Scientist: The target is a recombinase family protein from Kribbella qitaiheensis, possibly one domain of it: MTILAENSVSTGQKPAPYVAAYIRRHVLMTPREMAQAQQGIIAFARARGLEIAEIFVEELETVPDAFARMAEKLHGTGERVVILPGVHHLAGLGTPPLVALQAFTADGVQVLIAGHVE
The binder is a nanobody, numbered straight along the chain rather than by an antibody scheme: QVKLEESGGGLVQAGGSLRLSCAASGSTSIFEEMGWFRQAPGKEREFVADIDSSGRYKYYADSVKGRFTIYRDNYKNTVYLQMNSLKPEDTAVYYCNALLDEPVDFYWGQGTQVTVSS

The predicted pose of the binder on its target:
């Protein structure tokens, strides 16, 4: 139980988590609402001391290429976090949003939901 | 502690209707996502429907679209599944699933049996 060596000069710190954000433009969202969602995610991360490495944005009527690129980045080691403006941003990926969220947590990815800026 | 309690299952003839309810207790927070899965004997659990916290974003499995309707009452912390035009292949145990965020965590009910006879 006595770990006296830890009283000495500090060792290196744990690597910072890789933090991604994902926003899919839903058919109900205006460009203003998209901008508000991005600003909300940035504010959400700042309030929690998280540094977003990349914001992945999907436009309407596109193949989910941004999601695929994000998923590739999430295969790294260490702590990985995904921030969403709302669960509905996972719609249209070929998997129901609740199922996609379950897959993230099963893979050890922490998911945070920022919600509205309000 | 969070608990999910399903009700409303039973035996019904093909073409009939049932309404499932899932009441959540043990949390004052609104669930970010609530939904339904089902499992027939000898098959894997499959997604049926989910609904977000606002009640505006609803998602359905293809096999139930147009027949099932999900809705929620946030005041009662309850999600409902209205099942119309039931078919024998809808026979399964139906499970409620709910998500709290920060970080994302999932809760499951014990299930309610739905049996559709011809």
Where do they meet?

Colleague: On the target, a helix carrying Leu98, Leu101 and Gln102 lies beside a strand running from Gln110 to Ile113, with loops around them. The binder's Asp50, in CDR2, hydrogen-bonds to the backbone of Leu98. In CDR3, Asn97 hydrogen-bonds to Gln102, Phe106 packs against the helix, Glu102 forms a salt bridge with Arg48, and Val104 pairs with Val111, backbone to backbone. Both structures and binding effects here are computed, not measured, and may be mistaken.

Scientist: Start with two CDR3 substitutions, p.Asn97Tyr and p.Phe106Val. Does the variant gain or lose affinity for the target?

Colleague: It loses a lot, by prediction. In the parent, Asn97 touches Leu98 and bonds to Gln102, while Phe106 covers Leu98, Leu101, Gln102 and Thr105. The variant's placement is too uncertain to read new contacts. Perhaps tyrosine is too bulky for asparagine's place, or valine too small for phenylalanine's.

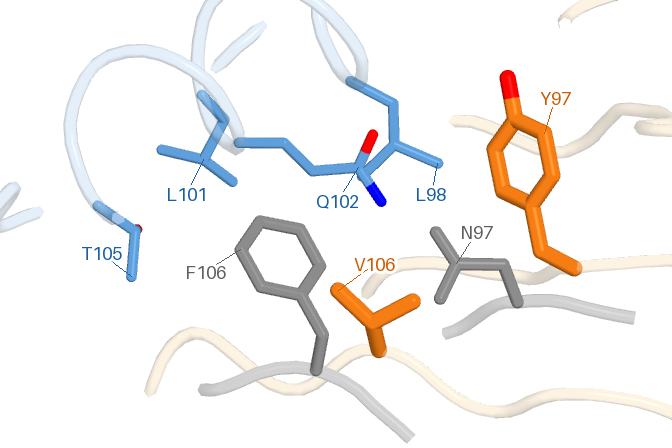
Close-up of p.Asn97Tyr and p.Phe106Val, old side chains gray and new ones orange, with target residues Leu98, Leu101, Gln102 and Thr105 in blue. Each close-up shows one of several predicted models, with close polar atoms joined by dashes; some don't hold up in repeat predictions, and the text doesn't count them.

Scientist: The parent stands, then. Is p.Asp50Leu with p.Asn97Tyr worth pursuing for binding?

Colleague: No, it is predicted to bind far worse. Asp50 gives the parent its bond to the target's Leu98 backbone, and leucine's side chain cannot hydrogen-bond. That may matter, but Tyr97 is present too, and the modelled placement is again unreliable.

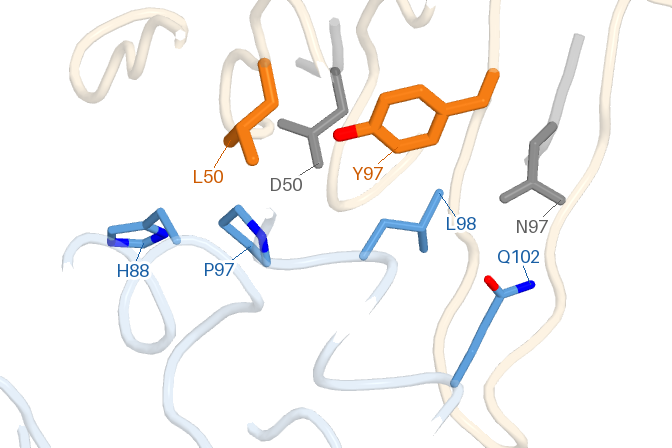
Close-up of p.Asp50Leu and p.Asn97Tyr with target residues His88, Pro97, Leu98 and Gln102.

Scientist: Same parent. Suppose p.Tyr57Leu and p.Tyr59Gln, both in CDR2, were introduced. What would happen to binding?

Colleague: It would probably weaken. Leu57 keeps Tyr57's contact with the target's His88 and adds Ala91. Gln59 keeps Pro97 but loses Ala91. Elsewhere, the binder's Glu33 leaves Val87 and Asn97 leaves Leu98. A likely factor is that polar glutamine suits this nonpolar patch less well than an aromatic ring.

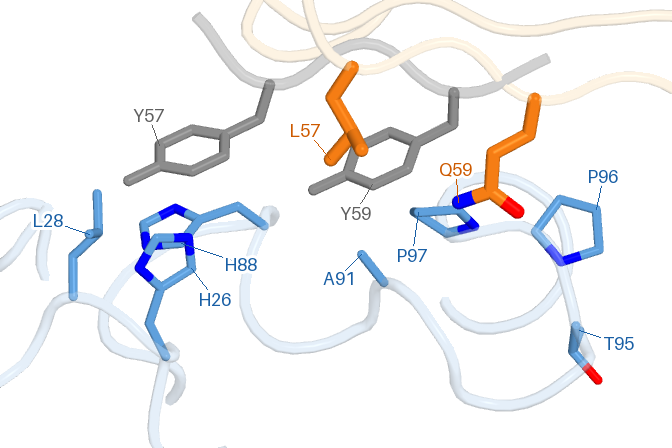
Close-up of p.Tyr57Leu and p.Tyr59Gln with target residues His88, Ala91, Pro96 and Pro97 among those drawn.

Scientist: Still the starting parent. Does p.Asp50Val with p.Pro103Tyr gain or lose affinity?

Colleague: A large predicted loss. Valine, like leucine, cannot replace Asp50's side-chain hydrogen bond to Leu98. Pro103, in CDR3, rests on the target's Gln110 in the parent; what Tyr103 does is unclear, because the variant has no dependable pose.

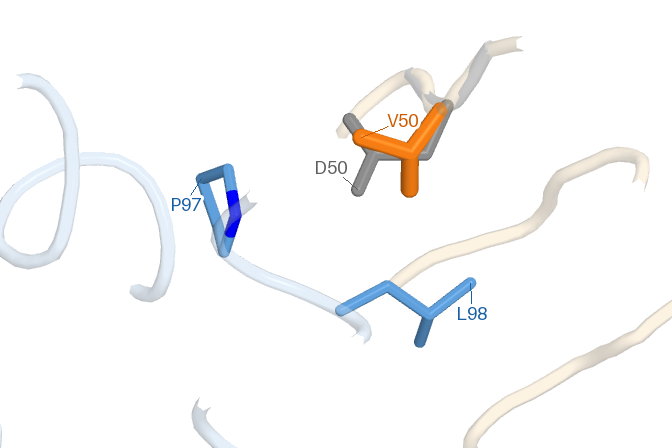
Close-up of p.Asp50Val, laid onto the earlier design's pose, with target residues Pro97 and Leu98.

Scientist: The parent is unchanged. Is p.Asp50Arg with p.Asn97Asp worth pursuing?

Colleague: No, much weaker binding is expected. This pair puts a long, positive side chain where Asp50 was and a negative one where neutral Asn97 met Leu98 and Gln102. Either change of charge could hurt, but with no reliable placement, the contacts can't say which.

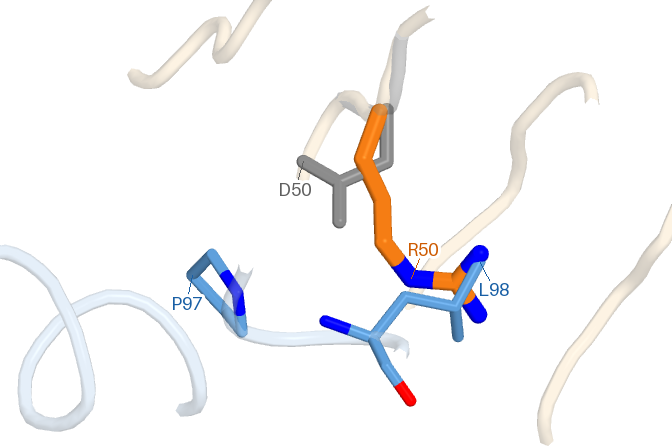
Close-up of p.Asp50Arg, laid onto the earlier design's pose, with target residues Pro97 and Leu98.

Scientist: And if p.Asp50Arg came with p.Tyr57Leu instead, on that same parent?

Colleague: Binding would probably weaken badly. The parent's Asp50 bonds to Leu98 and its Tyr57 packs on His88, but neither replacement can be placed with confidence. Arginine's size and reversed charge are plausible culprits, though Leu57 may contribute.

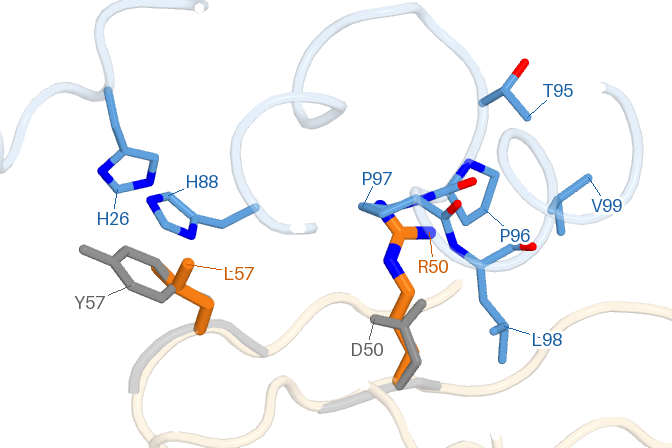
Close-up of p.Asp50Arg and p.Tyr57Leu, laid onto the earlier design's pose, with target residues His88, Pro97 and Leu98 among those drawn.

Scientist: Next, p.Glu33Leu in CDR1 and p.Val104Ala in CDR3. Does this variant gain or lose affinity?

Colleague: It gains, according to the predictions, and becomes the new parent. Glu33 already sits against the target's Val87 and Leu98; Leu33 touches both and adds Pro97. Ala104 keeps the backbone pairing with Val111 but gives up Ile113. Swapping a charge for an oily side chain among nonpolar residues is a reasonable explanation, though the pair isn't separated.

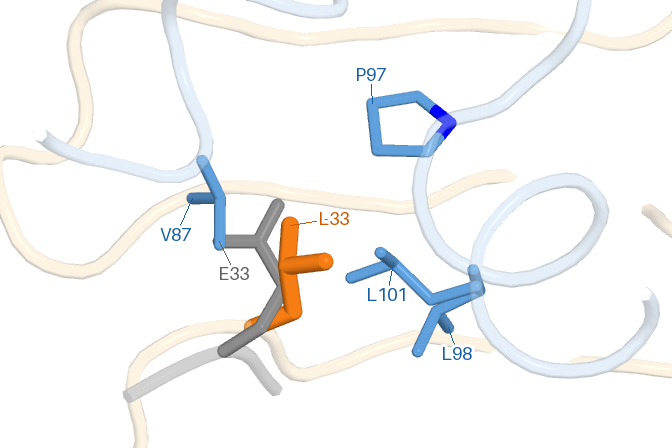
Close-up of p.Glu33Leu with target residues Val87, Pro97, Leu98 and Leu101.

Scientist: On that new parent, is p.Asn97Ser with p.Phe106Gly worth pursuing?

Colleague: No, it is predicted to bind far worse. Ser97 keeps the hydrogen bond to Gln102 but loses the packing on Leu98. Gly106 has no side chain, and all of Phe106's contacts along the target's helix disappear. That lost surface probably matters.

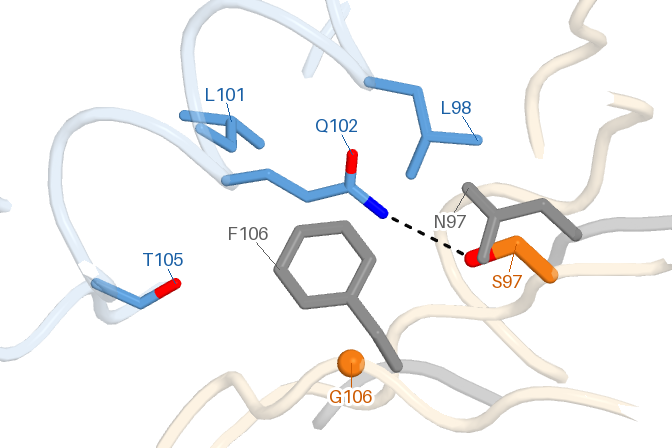
Close-up of p.Asn97Ser and p.Phe106Gly with target residues Leu98, Leu101, Gln102 and Thr105.

Scientist: The parent still carries Leu33 and Ala104. Suppose p.Glu32Asp in CDR1 and p.Asp101Gly in CDR3 were added?

Colleague: Binding would likely improve, and this becomes the parent. Glu32 and Asp101 both pack on the target's Ile113 and bond to His116. Asp32 keeps only the Ile113 contact, while Gly101 gains a backbone-to-backbone bond with Ile113. Glycine's small size may help there, but the two effects can't be split.

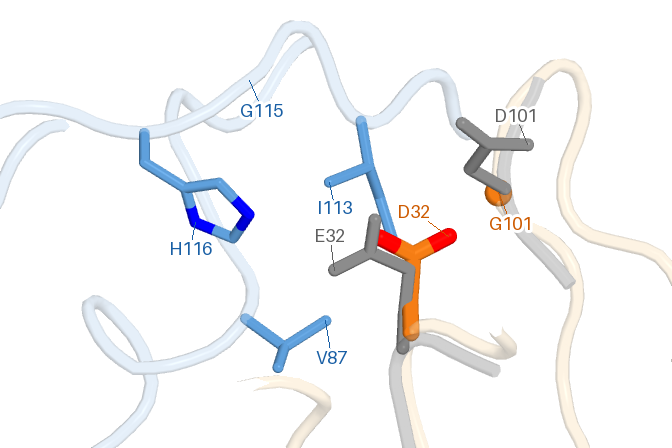
Close-up of p.Glu32Asp and p.Asp101Gly with target residues Val87, Ile113, Gly115 and His116.

Scientist: From there, does p.Asp32Arg with p.Tyr59Ile gain or lose affinity?

Colleague: It loses heavily, by prediction. Arg32 still packs on Ile113 and even bonds to its backbone. Ile59 keeps Pro96 and Pro97, but loses Gly94, Thr95 and Tyr59's hydrogen bond to the Gly94 backbone. Isoleucine cannot make that bond, which may be part of the cost.

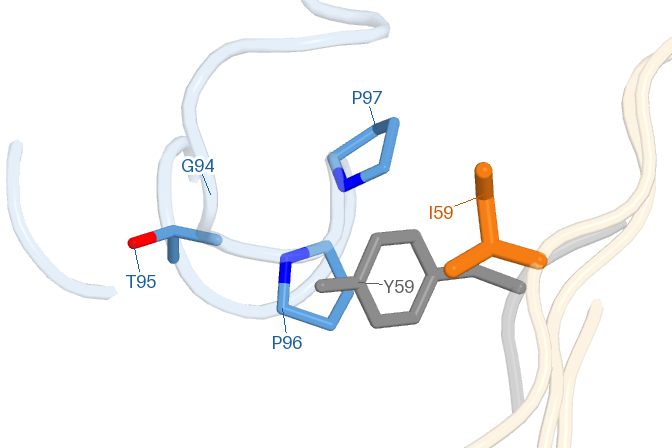
Close-up of p.Tyr59Ile with target residues Gly94, Thr95, Pro96 and Pro97.

Scientist: Keeping Asp32 and Tyr59 in the parent, is p.Asp32Asn with p.Ala104Val worth pursuing?

Colleague: Not for binding; the prediction is about level, so the parent stays. Asn32 holds the same Ile113 contact as Asp32. Val104 keeps Ala104's pairing with Val111 and adds Ile113, yet Gly101 loses its backbone bond to Ile113. These gains and losses may roughly cancel.

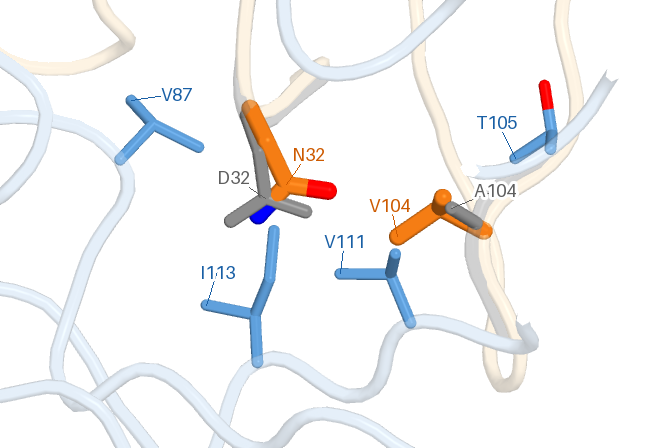
Close-up of p.Asp32Asn and p.Ala104Val with target residues Val87, Thr105, Val111 and Ile113.

Scientist: Suppose p.Ala104Val came with p.Phe106Gln instead?

Colleague: Binding would probably weaken a great deal. Val104 again adds Ile113. Gln106 bonds to the target's Gln102 but gives up Phe106's contacts with Leu98, Leu101 and Thr105. One hydrogen bond seems a poor trade for that broad aromatic packing.

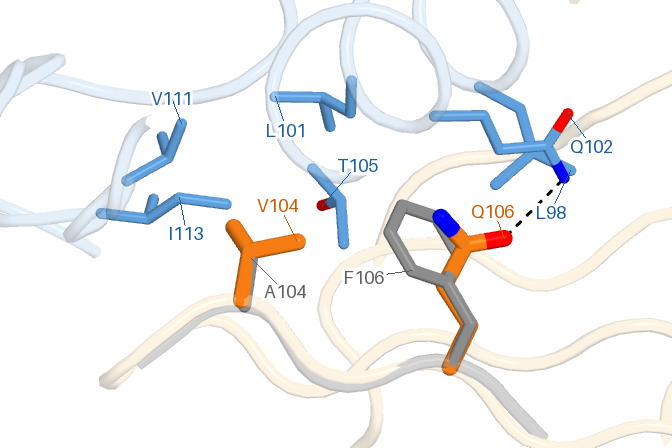
Close-up of p.Ala104Val and p.Phe106Gln with target residues Leu98, Leu101, Gln102, Val111 and Ile113 among those drawn.

Scientist: Same parent, with Ala104 and Phe106. Does p.Leu99Val with p.Pro103Arg, both in CDR3, gain or lose affinity?

Colleague: It gains, by prediction, and is the new parent. Leu99 makes only slight contact; Val99 packs on Leu101. Pro103 packs on Gln110, whereas Arg103 bonds to Gln110 through its own backbone and packs on Leu112. Some backbone bonds nearby are lost and one is gained, so the contacts don't fully explain the result.

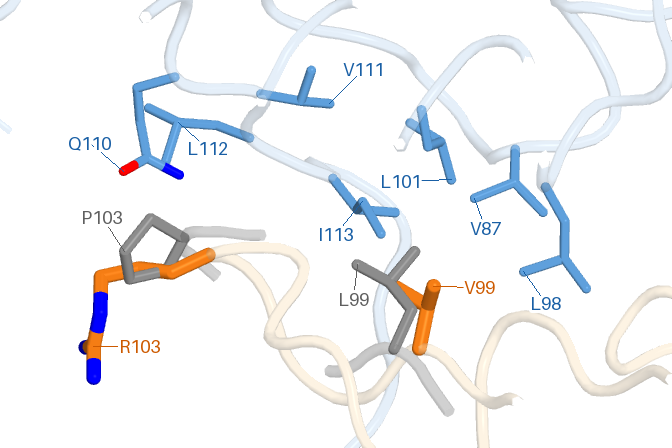
Close-up of p.Leu99Val and p.Pro103Arg with target residues Leu101, Gln110, Leu112 and Ile113 among those drawn.

Scientist: On this parent, is p.Arg56Phe in CDR2 with p.Gly101Ala worth pursuing?

Colleague: No, far weaker binding is predicted. Arg56 only grazes the target's Leu28, and Phe56 has no lasting contact. Ala101, like Gly101, touches its surroundings lightly. Nearby, Ser29 loses its bond to Glu118 and Asp32 its packing on Ile113. Why the drop is so large isn't clear from the contacts.

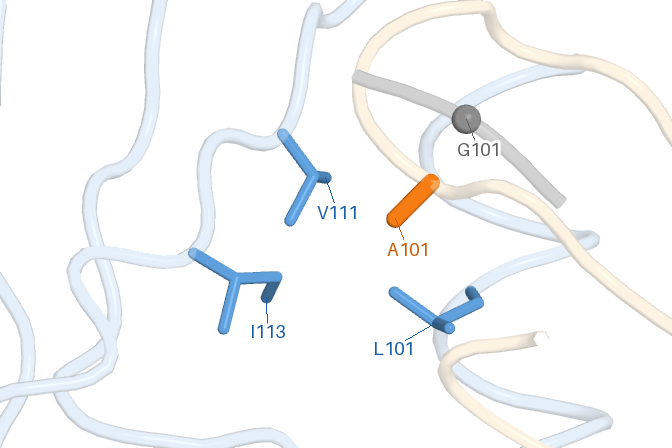
Close-up of p.Gly101Ala, with the old binder laid onto the new pose, and target residues Leu101, Val111 and Ile113.

Scientist: The parent holds. What would p.Ala104Val with p.Phe106Asn do to its binding?

Colleague: Probably weaken it, though not as drastically. Val104 keeps Val111 and Ile113 and adds Leu101, but Asn106 has no stable contact where Phe106 packs on Leu101 and Gln102. Asparagine is smaller, polar and not aromatic, which likely suits this spot poorly.

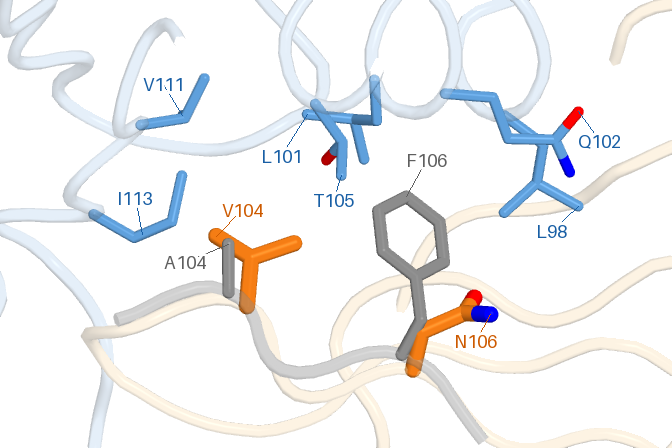
Close-up of p.Ala104Val and p.Phe106Asn with target residues Leu98, Leu101, Gln102, Val111 and Ile113 among those drawn.

Scientist: Same parent again. Does p.Asp32Gly with p.Gly101Asn gain or lose affinity?

Colleague: A large loss is predicted. Asp32 packs on the target's Ile113 and His116 and bonds to His116; Gly32, lacking a side chain, merely brushes Val87. Asn101 touches Ile113 only lightly. The loss at position 32 may contribute, but Asn101 could too.

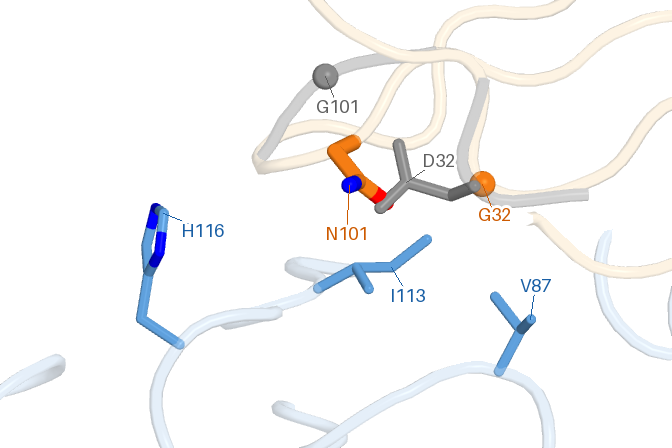
Close-up of p.Asp32Gly and p.Gly101Asn with target residues Val87, Ile113 and His116.

Scientist: And p.Ser29Phe in CDR1 with p.Glu102Asp in CDR3: worth pursuing?

Colleague: No, it is predicted to bind far worse, so the parent stays. Ser29 loses its bond to the target's Glu118, and Phe29 finds no steady contact. Asp102 still packs on Phe44 but loses the salt bridge to Arg48. Aspartate keeps the charge but is shorter, so reach may be the problem.

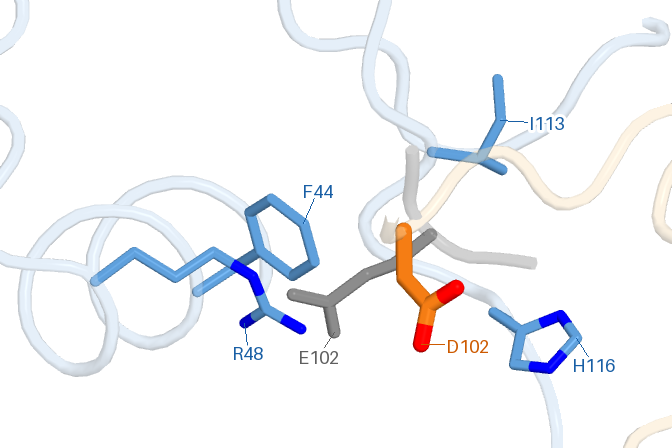
Close-up of p.Glu102Asp with target residues Phe44, Arg48, Ile113 and His116.

Scientist: Which design comes out best?

Colleague: The parent carrying Asp32, Leu33, Val99, Gly101, Arg103 and Ala104, predicted to bind far better than the start: QVKLEESGGGLVQAGGSLRLSCAASGSTSIFDLMGWFRQAPGKEREFVADIDSSGRYKYYADSVKGRFTIYRDNYKNTVYLQMNSLKPEDTAVYYCNAVLGERADFYWGQGTQVTVSS

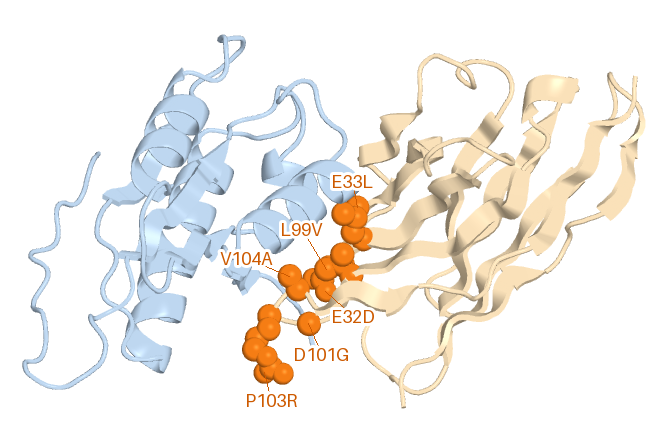
The whole final complex, target pale blue and binder pale orange, with side chains that differ from the start as orange spheres.

Scientist: So what does this target want from a binder?

Colleague: The predictions favor an aromatic side chain at 106 against the helix: valine, glycine, glutamine and asparagine all do worse there. They favor keeping Asp50 for the Leu98 backbone, Asn97 for Leu98 and Gln102, and Tyr59 by the proline-rich loop. Glu102 looks suited to Arg48, with both its charge and its length. All of those substitutions come in pairs, so each lesson is likely rather than proven.

Scientist: And the positions that change?

Colleague: Leu33 fits its oily surroundings, and Gly101, Val99 and Arg103 belong to improved pairs, though none is credited alone. At 32, aspartate and asparagine look similar, while arginine and glycine appear only in poor variants. At 104, alanine or valine may serve. What to avoid is a bulky or charged replacement at 97, loss of Asp50, and trading Phe106's packing for a small or polar side chain.